# Fitting a helical minibinder to a DUF3192 protein

How can a small, soluble protein cover greasy side chains while satisfying the charges and backbone groups beside them? That is the problem posed by this site on a DUF3192 domain-containing protein from Alteromonadales, where phenylalanines and leucines mix with polar residues.

Target sequence: MIKFLVSFLVLLPLFAQANTDFCEDHTPRTTATHGGEKYGLVVPGSKVKKAGSWSPKEMVSPPLATYKAYSLVQDWAVSNLPKFDGIEIRSVELIKYHCLVGFFKEEYWYYIVEYDPLIDGNKMYGSKNFVAVLMSGEVIGVESI

Starting binder, with 64 residues and three helices: MSIEELFEYRAEMIEEQLEDREDFELFERFIERLERDSSVSEEERRLLREVLEFIRRIMREKFR

Predicted starting complex, target first:
């Protein structure tokens, strides 16, 4: 365990000049169409970090309330799903993400929201019906991968 | 208090936070990114490779 002290001293010049933040992009959910086209929910780590840290361990409400995440996805659908009459939210899930900030592990959380599109009040089946909602309020849809 | 003493303290805190395989893997990927950075000198790159070998040895010993 103590061997990091020697390794850390090696990093002193890097620490002065290098970016010591390491927040990787990640893809918490993937899906494929019948045609074999692959889609994923690609969440930039930098955006999760910029939205601000929070954890349930702090024993306070998240920076973005669940009902706001729900509302933001409803608004997002109006602009992004014009072929449908609306959506029905199936679930709102909190997802944990870790990255390194100044060498330290930092914990971040964001939402994944699943929905069913509607036509004349009828739910439509699909494989790509999920989005991320960051604590900033930004909604990130699926993309081709 | 010297800058070195502050770094030694922070190194101990960083080491203490690494508990799971996933923690070590995250730190491993971070060191790999630094080792590939074009602005890193050859001497620094050699030392980062030593850090990588050490992390990988710990993971083999601790998580088997």
């Amino acid at each position: 365990m103590i061997k990091f002290l020697v390794s850390f001293l090696v990093l002193l010049p890097l620490f002065a000049q290098a970016n010591t933040d390491f927040c990787e992009d990640h893809t918490p959910r993937t899906t494929a169409t019948h045609g074999g086209e692959k889609y994923g929910l690609v969440v930039p780590g930098s955006k999760v970090k910029k939205a601000g840290s929070w954890s349930p361990k702090e024993m306070v409400s998240p920076p973005l309330a669940t009902y706001k995440a729900y509302s933001l996805v409803q608004d997002w659908a109006v602009s992004n799903l014009p072929k449908f009459d609306g959506i029905e939210i199936r679930s709102v899930e909190l997802i944990k993400y870790h990255c390194l900030v100044g060498f330290f592990k930092e914990e971040y959380w964001y939402y994944i929201v699943e929905y069913d599109p509607l036509i004349d009040g009828n739910k439509m089946y699909g494989s790509k019906n999920f989005v991320a909602v960051l604590m900033s309020g930004e909604v990130i849809g699926v993309e081709s991968i | 208090m010297s800058i070195e003493e502050l770094f030694e303290y922070r190194a101990e805190m960083i080491e203490e936070q690494l508990e799971d395989r996933e923690d070590f893997e995250l730190f491993e990927r971070f060191i790999e990114r630094l080792e590939r950075d074009s602005s890193v000198s050859e001497e620094e790159r050699r030392l980062l490779r030593e850090v990588l070998e050490f992390i990988r040895r710990i993971m083999r010993e601790k998580f088997r």

All structures and binding effects described here are computed, and none is an experimental observation. Each round mutates the baseline, meaning the best binder so far.

## 1. E8I and M13L

In binder helix 1, Glu8 grazes target Leu5 and Met13 rests on target Phe104. The pair of mutations is predicted to strengthen binding and enters the baseline. Ile8 now meets target Leu9, while Leu13 keeps the phenylalanine contact. Better hydrophobic matching may explain this, though neither mutation is tested alone.

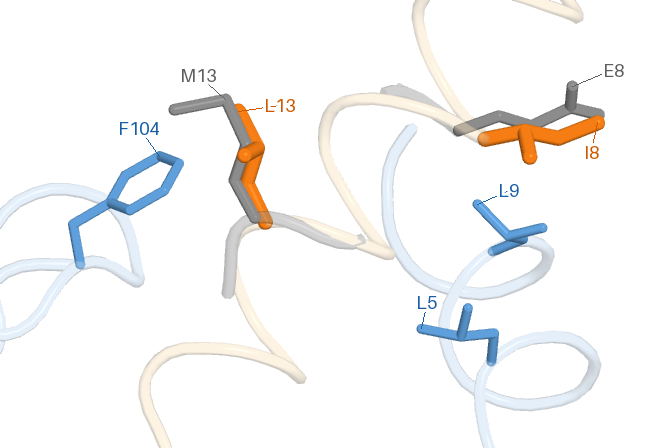
E8I and M13L near target Leu5, Leu9 and Phe104, with old side chains gray, new ones orange and target residues blue. The close-ups each come from a single predicted structure, whose polar contacts are dashed; the discussion ignores those that don't recur across predictions.

## 2. L13M and F54H

Binder Leu13 touches target Phe104, and Phe54 in helix 3 touches target Phe4. The variant is predicted to bind worse and is dropped. Met13 keeps its partner, but His54 has none and the binder shifts. The more polar histidine may replace phenylalanine poorly.

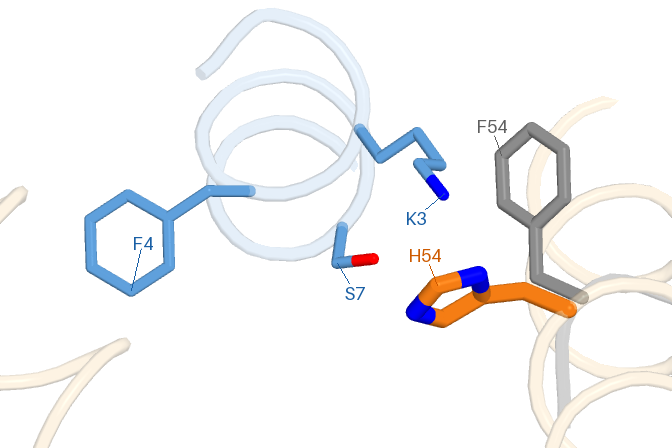
F54H beside target Lys3, Phe4 and Ser7.

## 3. F7L and E15K

In helix 1, Phe7 contacts target Pro13, and Glu15 lies against target Lys3, Phe4 and Leu5. A large predicted loss leaves the baseline unchanged. Leu7 meets target Leu12, while Lys15 retains only target Phe4. Reversing the charge near a target lysine could introduce repulsion.

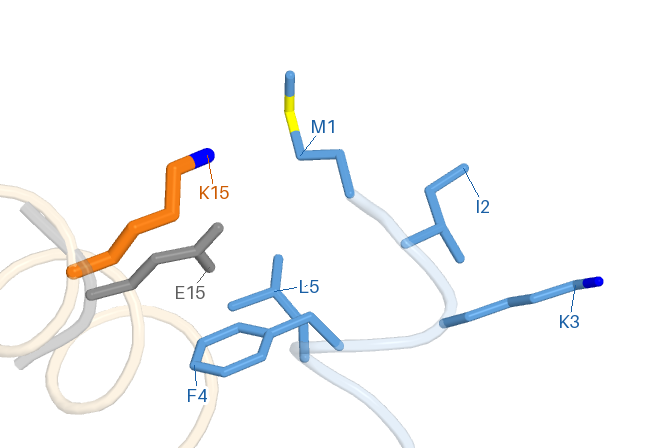
E15K beside target Lys3, Phe4 and Leu5.

## 4. E16Y, F27Y and R64G

Phe27 in helix 2 touches target Phe8; binder Glu16 (helix 1) and terminal Arg64 lack stable contacts. The calculation strongly disfavors this set, which is discarded. The variant cannot be placed reliably, so contacts offer no explanation.

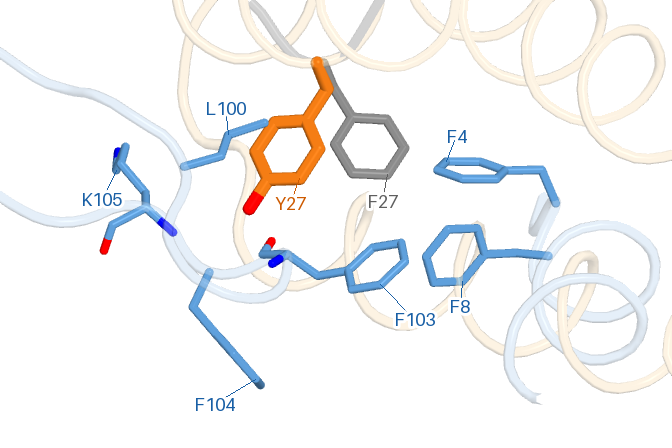
F27Y overlaid on the earlier pose, near target Phe8, Leu100 and Phe103.

## 5. R10L, E16Y and F27Y

Arg10 in helix 1 hydrogen-bonds to the target's Gly102 backbone and leans on its Phe104. Binder Glu16 is unengaged, and Phe27 touches target Phe8. The combination is predicted to be very damaging and is dropped. In a shifted pose, Tyr27 reaches target Leu100 and the Phe103 backbone, but Leu10 and Tyr16 find no partners. Losing the arginine's interactions may outweigh the new ones.

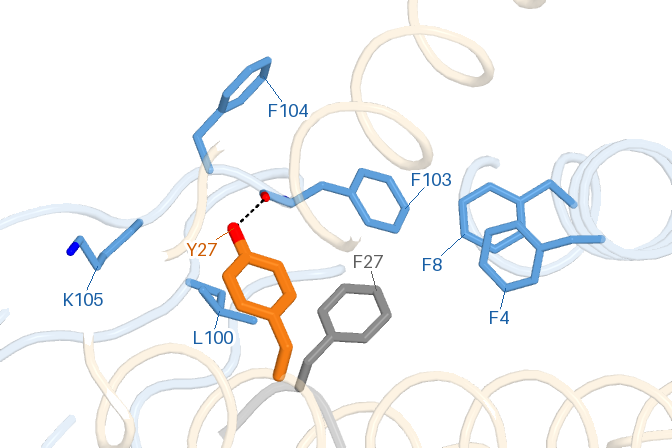
F27Y among target Phe8, Leu100 and Phe103.

## 6. L13R and D23Y

Binder Leu13 covers target Phe104, while Asp23 in helix 2 forms a salt bridge with target Lys105. These mutations are predicted to weaken binding, so the baseline stands. Arg13 pairs with target Glu106, and Tyr23 reaches target Leu100 and the Phe103 backbone. Apparently these contacts do not repay the shifted pose and the loss of the original bridge.

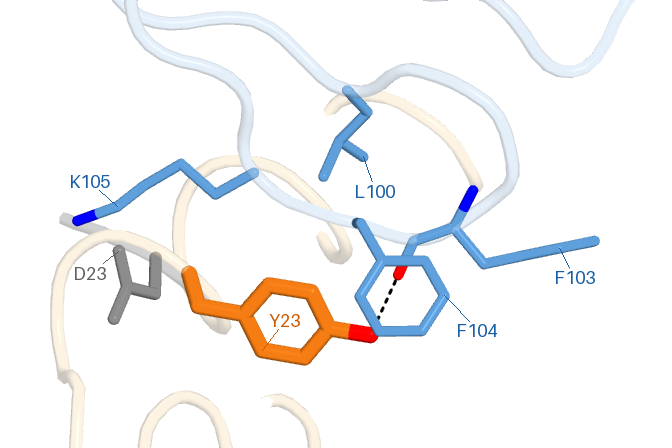
D23Y near target Leu100, Phe103 and Lys105.

## 7. F27Y and E43R

Binder Phe27 sits against target Phe8, and Glu43 in helix 3 has no lasting contact. The result is a predicted gain, and both mutations are kept. Tyr27 lies against target Leu100 and Phe103, hydrogen-bonding to the latter's backbone, while Arg43 stays unengaged. The binder shifts, bringing its Met1 and Leu6 onto target Phe103. Tyrosine plausibly suits a greasy patch with an available backbone group, although rounds 4 and 5 show that the accompanying mutations matter.

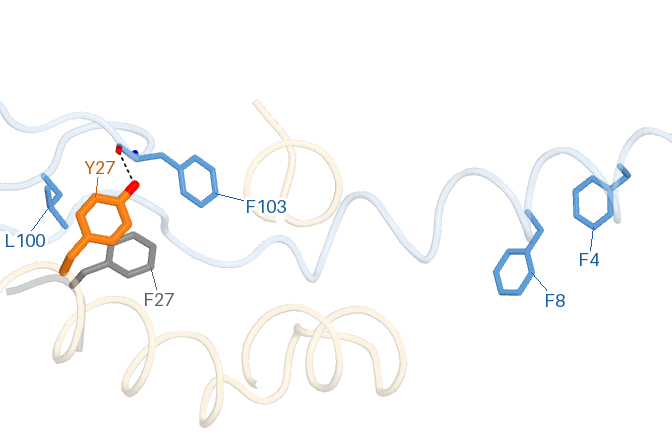
F27Y with target Phe4, Phe8, Leu100 and Phe103.

## 8. M1W, D23E and Y27F

Binder Met1 touches target Phe103 and Phe104, Asp23 pairs with target Lys105, and Tyr27 holds its new backbone bond. The variant is predicted to bind far worse and is set aside, with no dependable pose. Phenylalanine lacks the bonding hydroxyl, but the two larger replacements could also interfere.

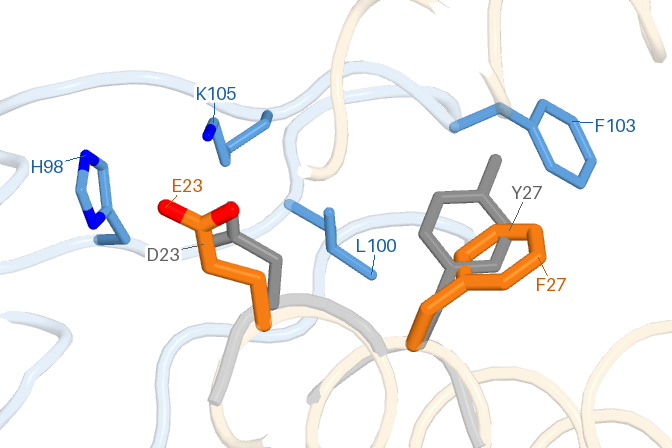
Y27F and D23E overlaid on the earlier pose, near target Leu100, Phe103 and Lys105.

## 9. D23Y, R29Y and F30N

Along helix 2, Asp23 and Arg29 form salt bridges with target Lys105 and Glu24, respectively. Binder Phe30 nestles among target Thr20, Phe22, Leu100 and Phe103. The set is heavily disfavored by the calculation and is not retained. Its placement is uncertain, but removing both charges and a central ring probably costs too much complementarity.

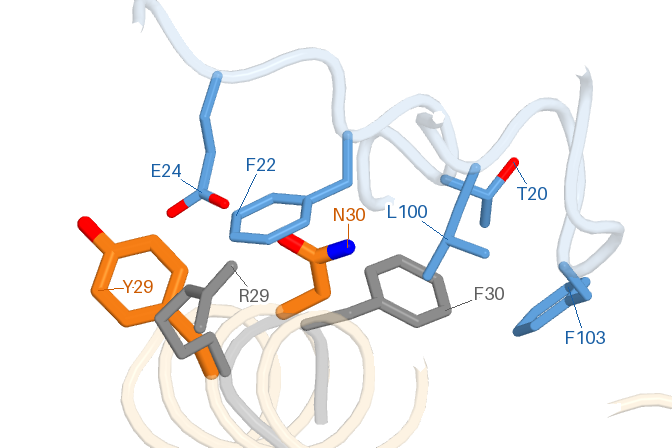
F30N and R29Y overlaid on the earlier pose, near target Phe22, Glu24 and Leu100.

## 10. S2Q, L26Y and Y27L

Near the binder's N-terminus, Ser2 brushes target Phe103. Leu26 in helix 2 contacts target Phe22, His98, Cys99 and Leu100, while binder Tyr27 engages target Leu100 and Phe103. Binding is predicted to weaken sharply, and the baseline stays. No reliable pose emerges; crowding at position 26 or losing the tyrosine at 27 could be responsible.

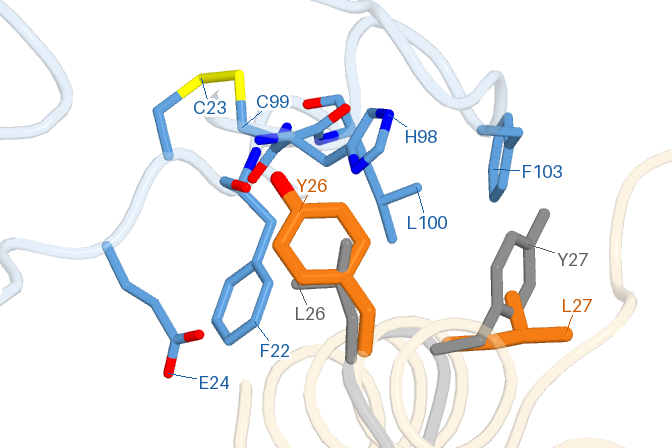
L26Y and Y27L overlaid on the earlier pose, near target Phe22, His98, Leu100 and Phe103.

## 11. L6E and E16Y

Leu6 in helix 1 rests on target Phe103, whereas binder Glu16 has no regular partner. The predicted loss is large, and neither mutation is kept. Neither new side chain engages, and binder Met1 also leaves target Phe103 as the pose changes. A carboxylate is probably a poor neighbor for that ring.

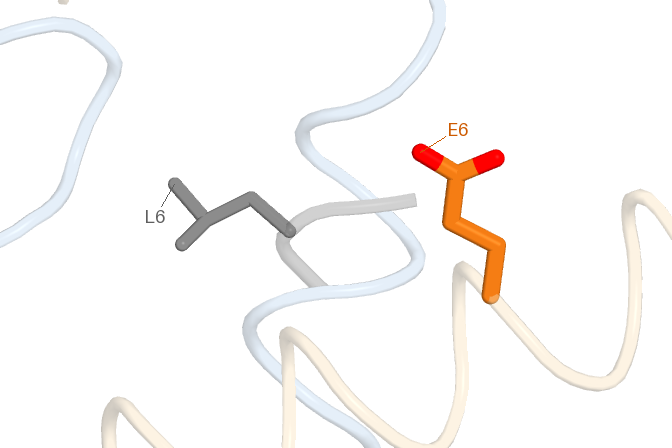
L6E, with the old binder overlaid on the new pose and no target residue close enough to draw.

## 12. L6E and Y9A

Binder Leu6 again starts on target Phe103, while Tyr9, a helical turn away, makes no persistent contact. This pair is also predicted to be highly damaging and is discarded. Glu6 and Ala9 lack partners in the shifted complex. Suspicion falls on the repeated L6E, though it is never isolated.

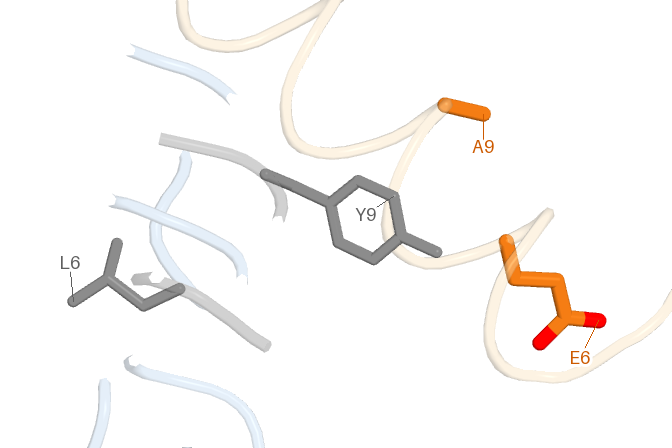
L6E and Y9A, with the old binder overlaid on the new pose and no target residue within drawing range.

## 13. S39A and M59L

Ser39, in a binder loop, touches target Ala16 and Gln17 and hydrogen-bonds to the target's Ala18 backbone. Met59 in helix 3 is unengaged. The calculation strongly disfavors the pair, leaving the baseline intact. The pose moves, Ala39 only skims target Gln17, and Leu59 finds no partner. The serine hydroxyl may help anchor this edge.

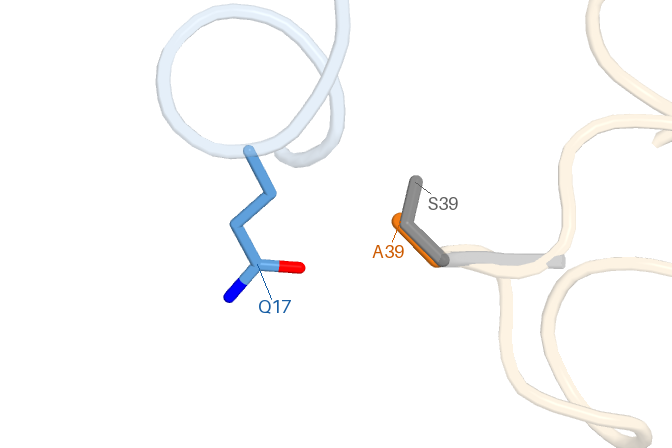
S39A near target Gln17, with the old binder overlaid on the new pose.

## 14. E16Y, Q17M and S38P

Binder Gln17, in helix 1, touches target Phe104 and hydrogen-bonds to the target backbone at Phe103 and Lys105. Binder Glu16 and loop residue Ser38 lack steady partners. The trio is predicted to be advantageous and joins the baseline. Met17 gives up the side-chain hydrogen bonds but keeps the ring contact and its own backbone's bond to target Lys105. Tyr16 and Pro38 remain unengaged. Methionine may suit the aromatic surface, or proline may stiffen the loop; the contacts do not settle it.

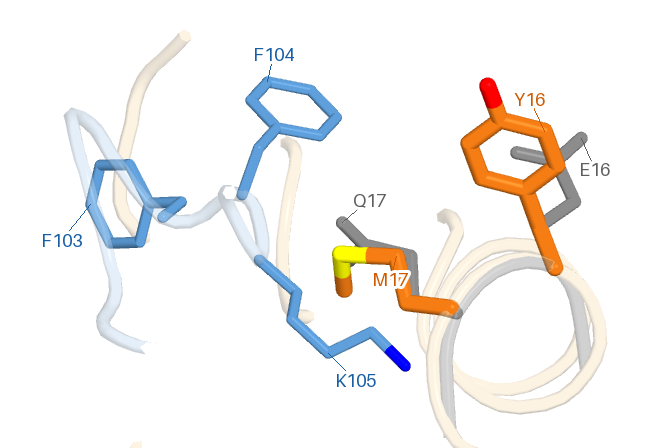
Q17M and E16Y with target Phe103, Phe104 and Lys105.

## 15. R10L and E12R

Neither Arg10 nor Glu12, both in helix 1, consistently touches the target in this baseline. The variant is predicted to bind much worse and is dropped. Leu10 finds target Phe8 and Phe15, while binder Met1, Leu6 and Met17 lose contacts with target Phe103 or Phe104. The added leucine may draw the helix toward a competing greasy patch.

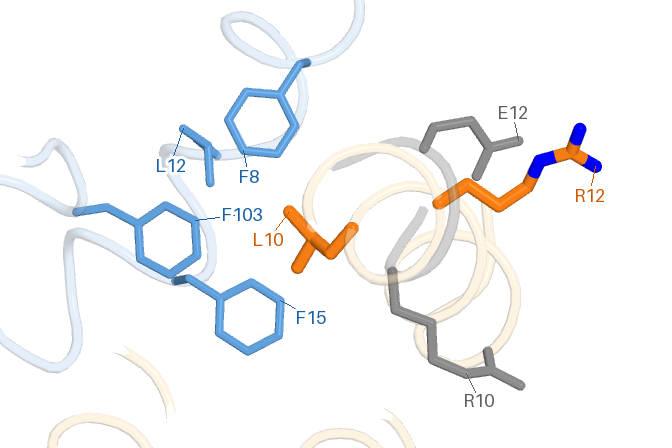
R10L and E12R near target Phe8 and Phe15, with the old binder overlaid on the new pose.

## 16. Y9A and L18A

Binder Tyr9 and Leu18, the latter in the loop after helix 1, have no stable target contacts. Shortening both brings a large predicted loss, so the baseline holds. Ala9 grazes target Ser7 and Leu11, and helix 1 loses contacts with target Phe103 and Phe104. The original side chains may support the binder's own shape.

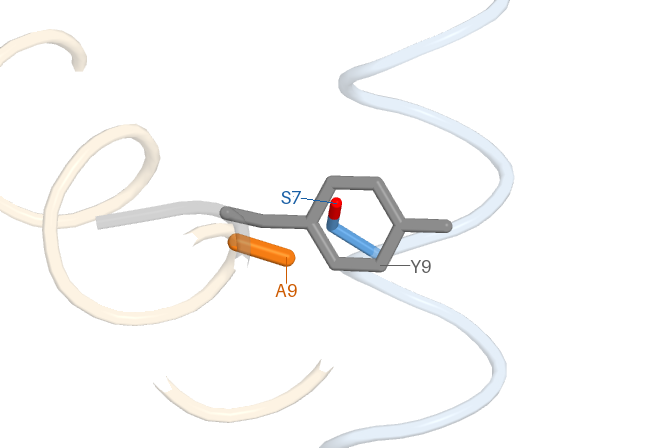
Y9A near target Ser7, with the old binder overlaid on the new pose.

## What this target wants

The best design comes from round 14 and is predicted to bind far better than the start. It carries E8I, M13L, E16Y, Q17M, F27Y, S38P and E43R.

Final sequence: MSIEELFIYRAELIEYMLEDREDFELYERFIERLERDPSVSERERRLLREVLEFIRRIMREKFR

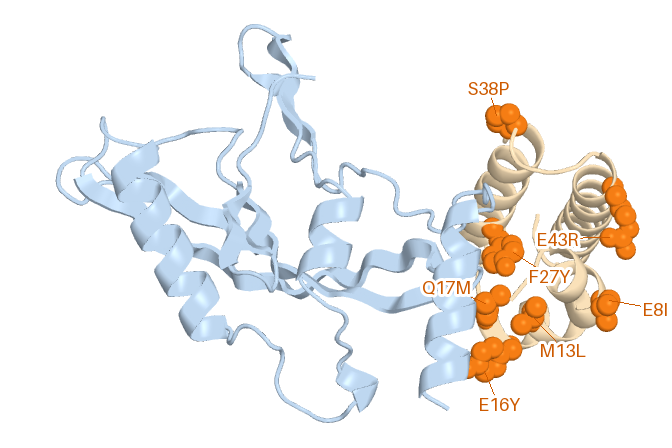
The final complex, with the target pale blue, the binder pale orange and side chains that differ from the start as orange spheres.

The predictions favor nonpolar cover for target Phe103 and Phe104, supplied by binder Met1, Ile3, Leu6, Leu13 and Met17. On helix 2, they favor Leu26 and aromatic Phe30 against target Phe22 and Leu100, with binder Tyr27 offering both a ring and a hydrogen bond to the target backbone.

Polar residues border this modelled core. Binder Asp23 and Arg29 complement target Lys105 and Glu24, while binder Arg33 and Ser39 bond to the backbone of the target loop spanning Ala18 to Asp21.

Because mutations come in groups, individual preferences remain inferences. The predictions argue against glutamate at binder position 6, leucine at 10, stripping the polar anchors, and trimming large side chains merely because they miss the target. They favor preserving the hold on target Phe103 and Phe104 over collecting new contacts elsewhere.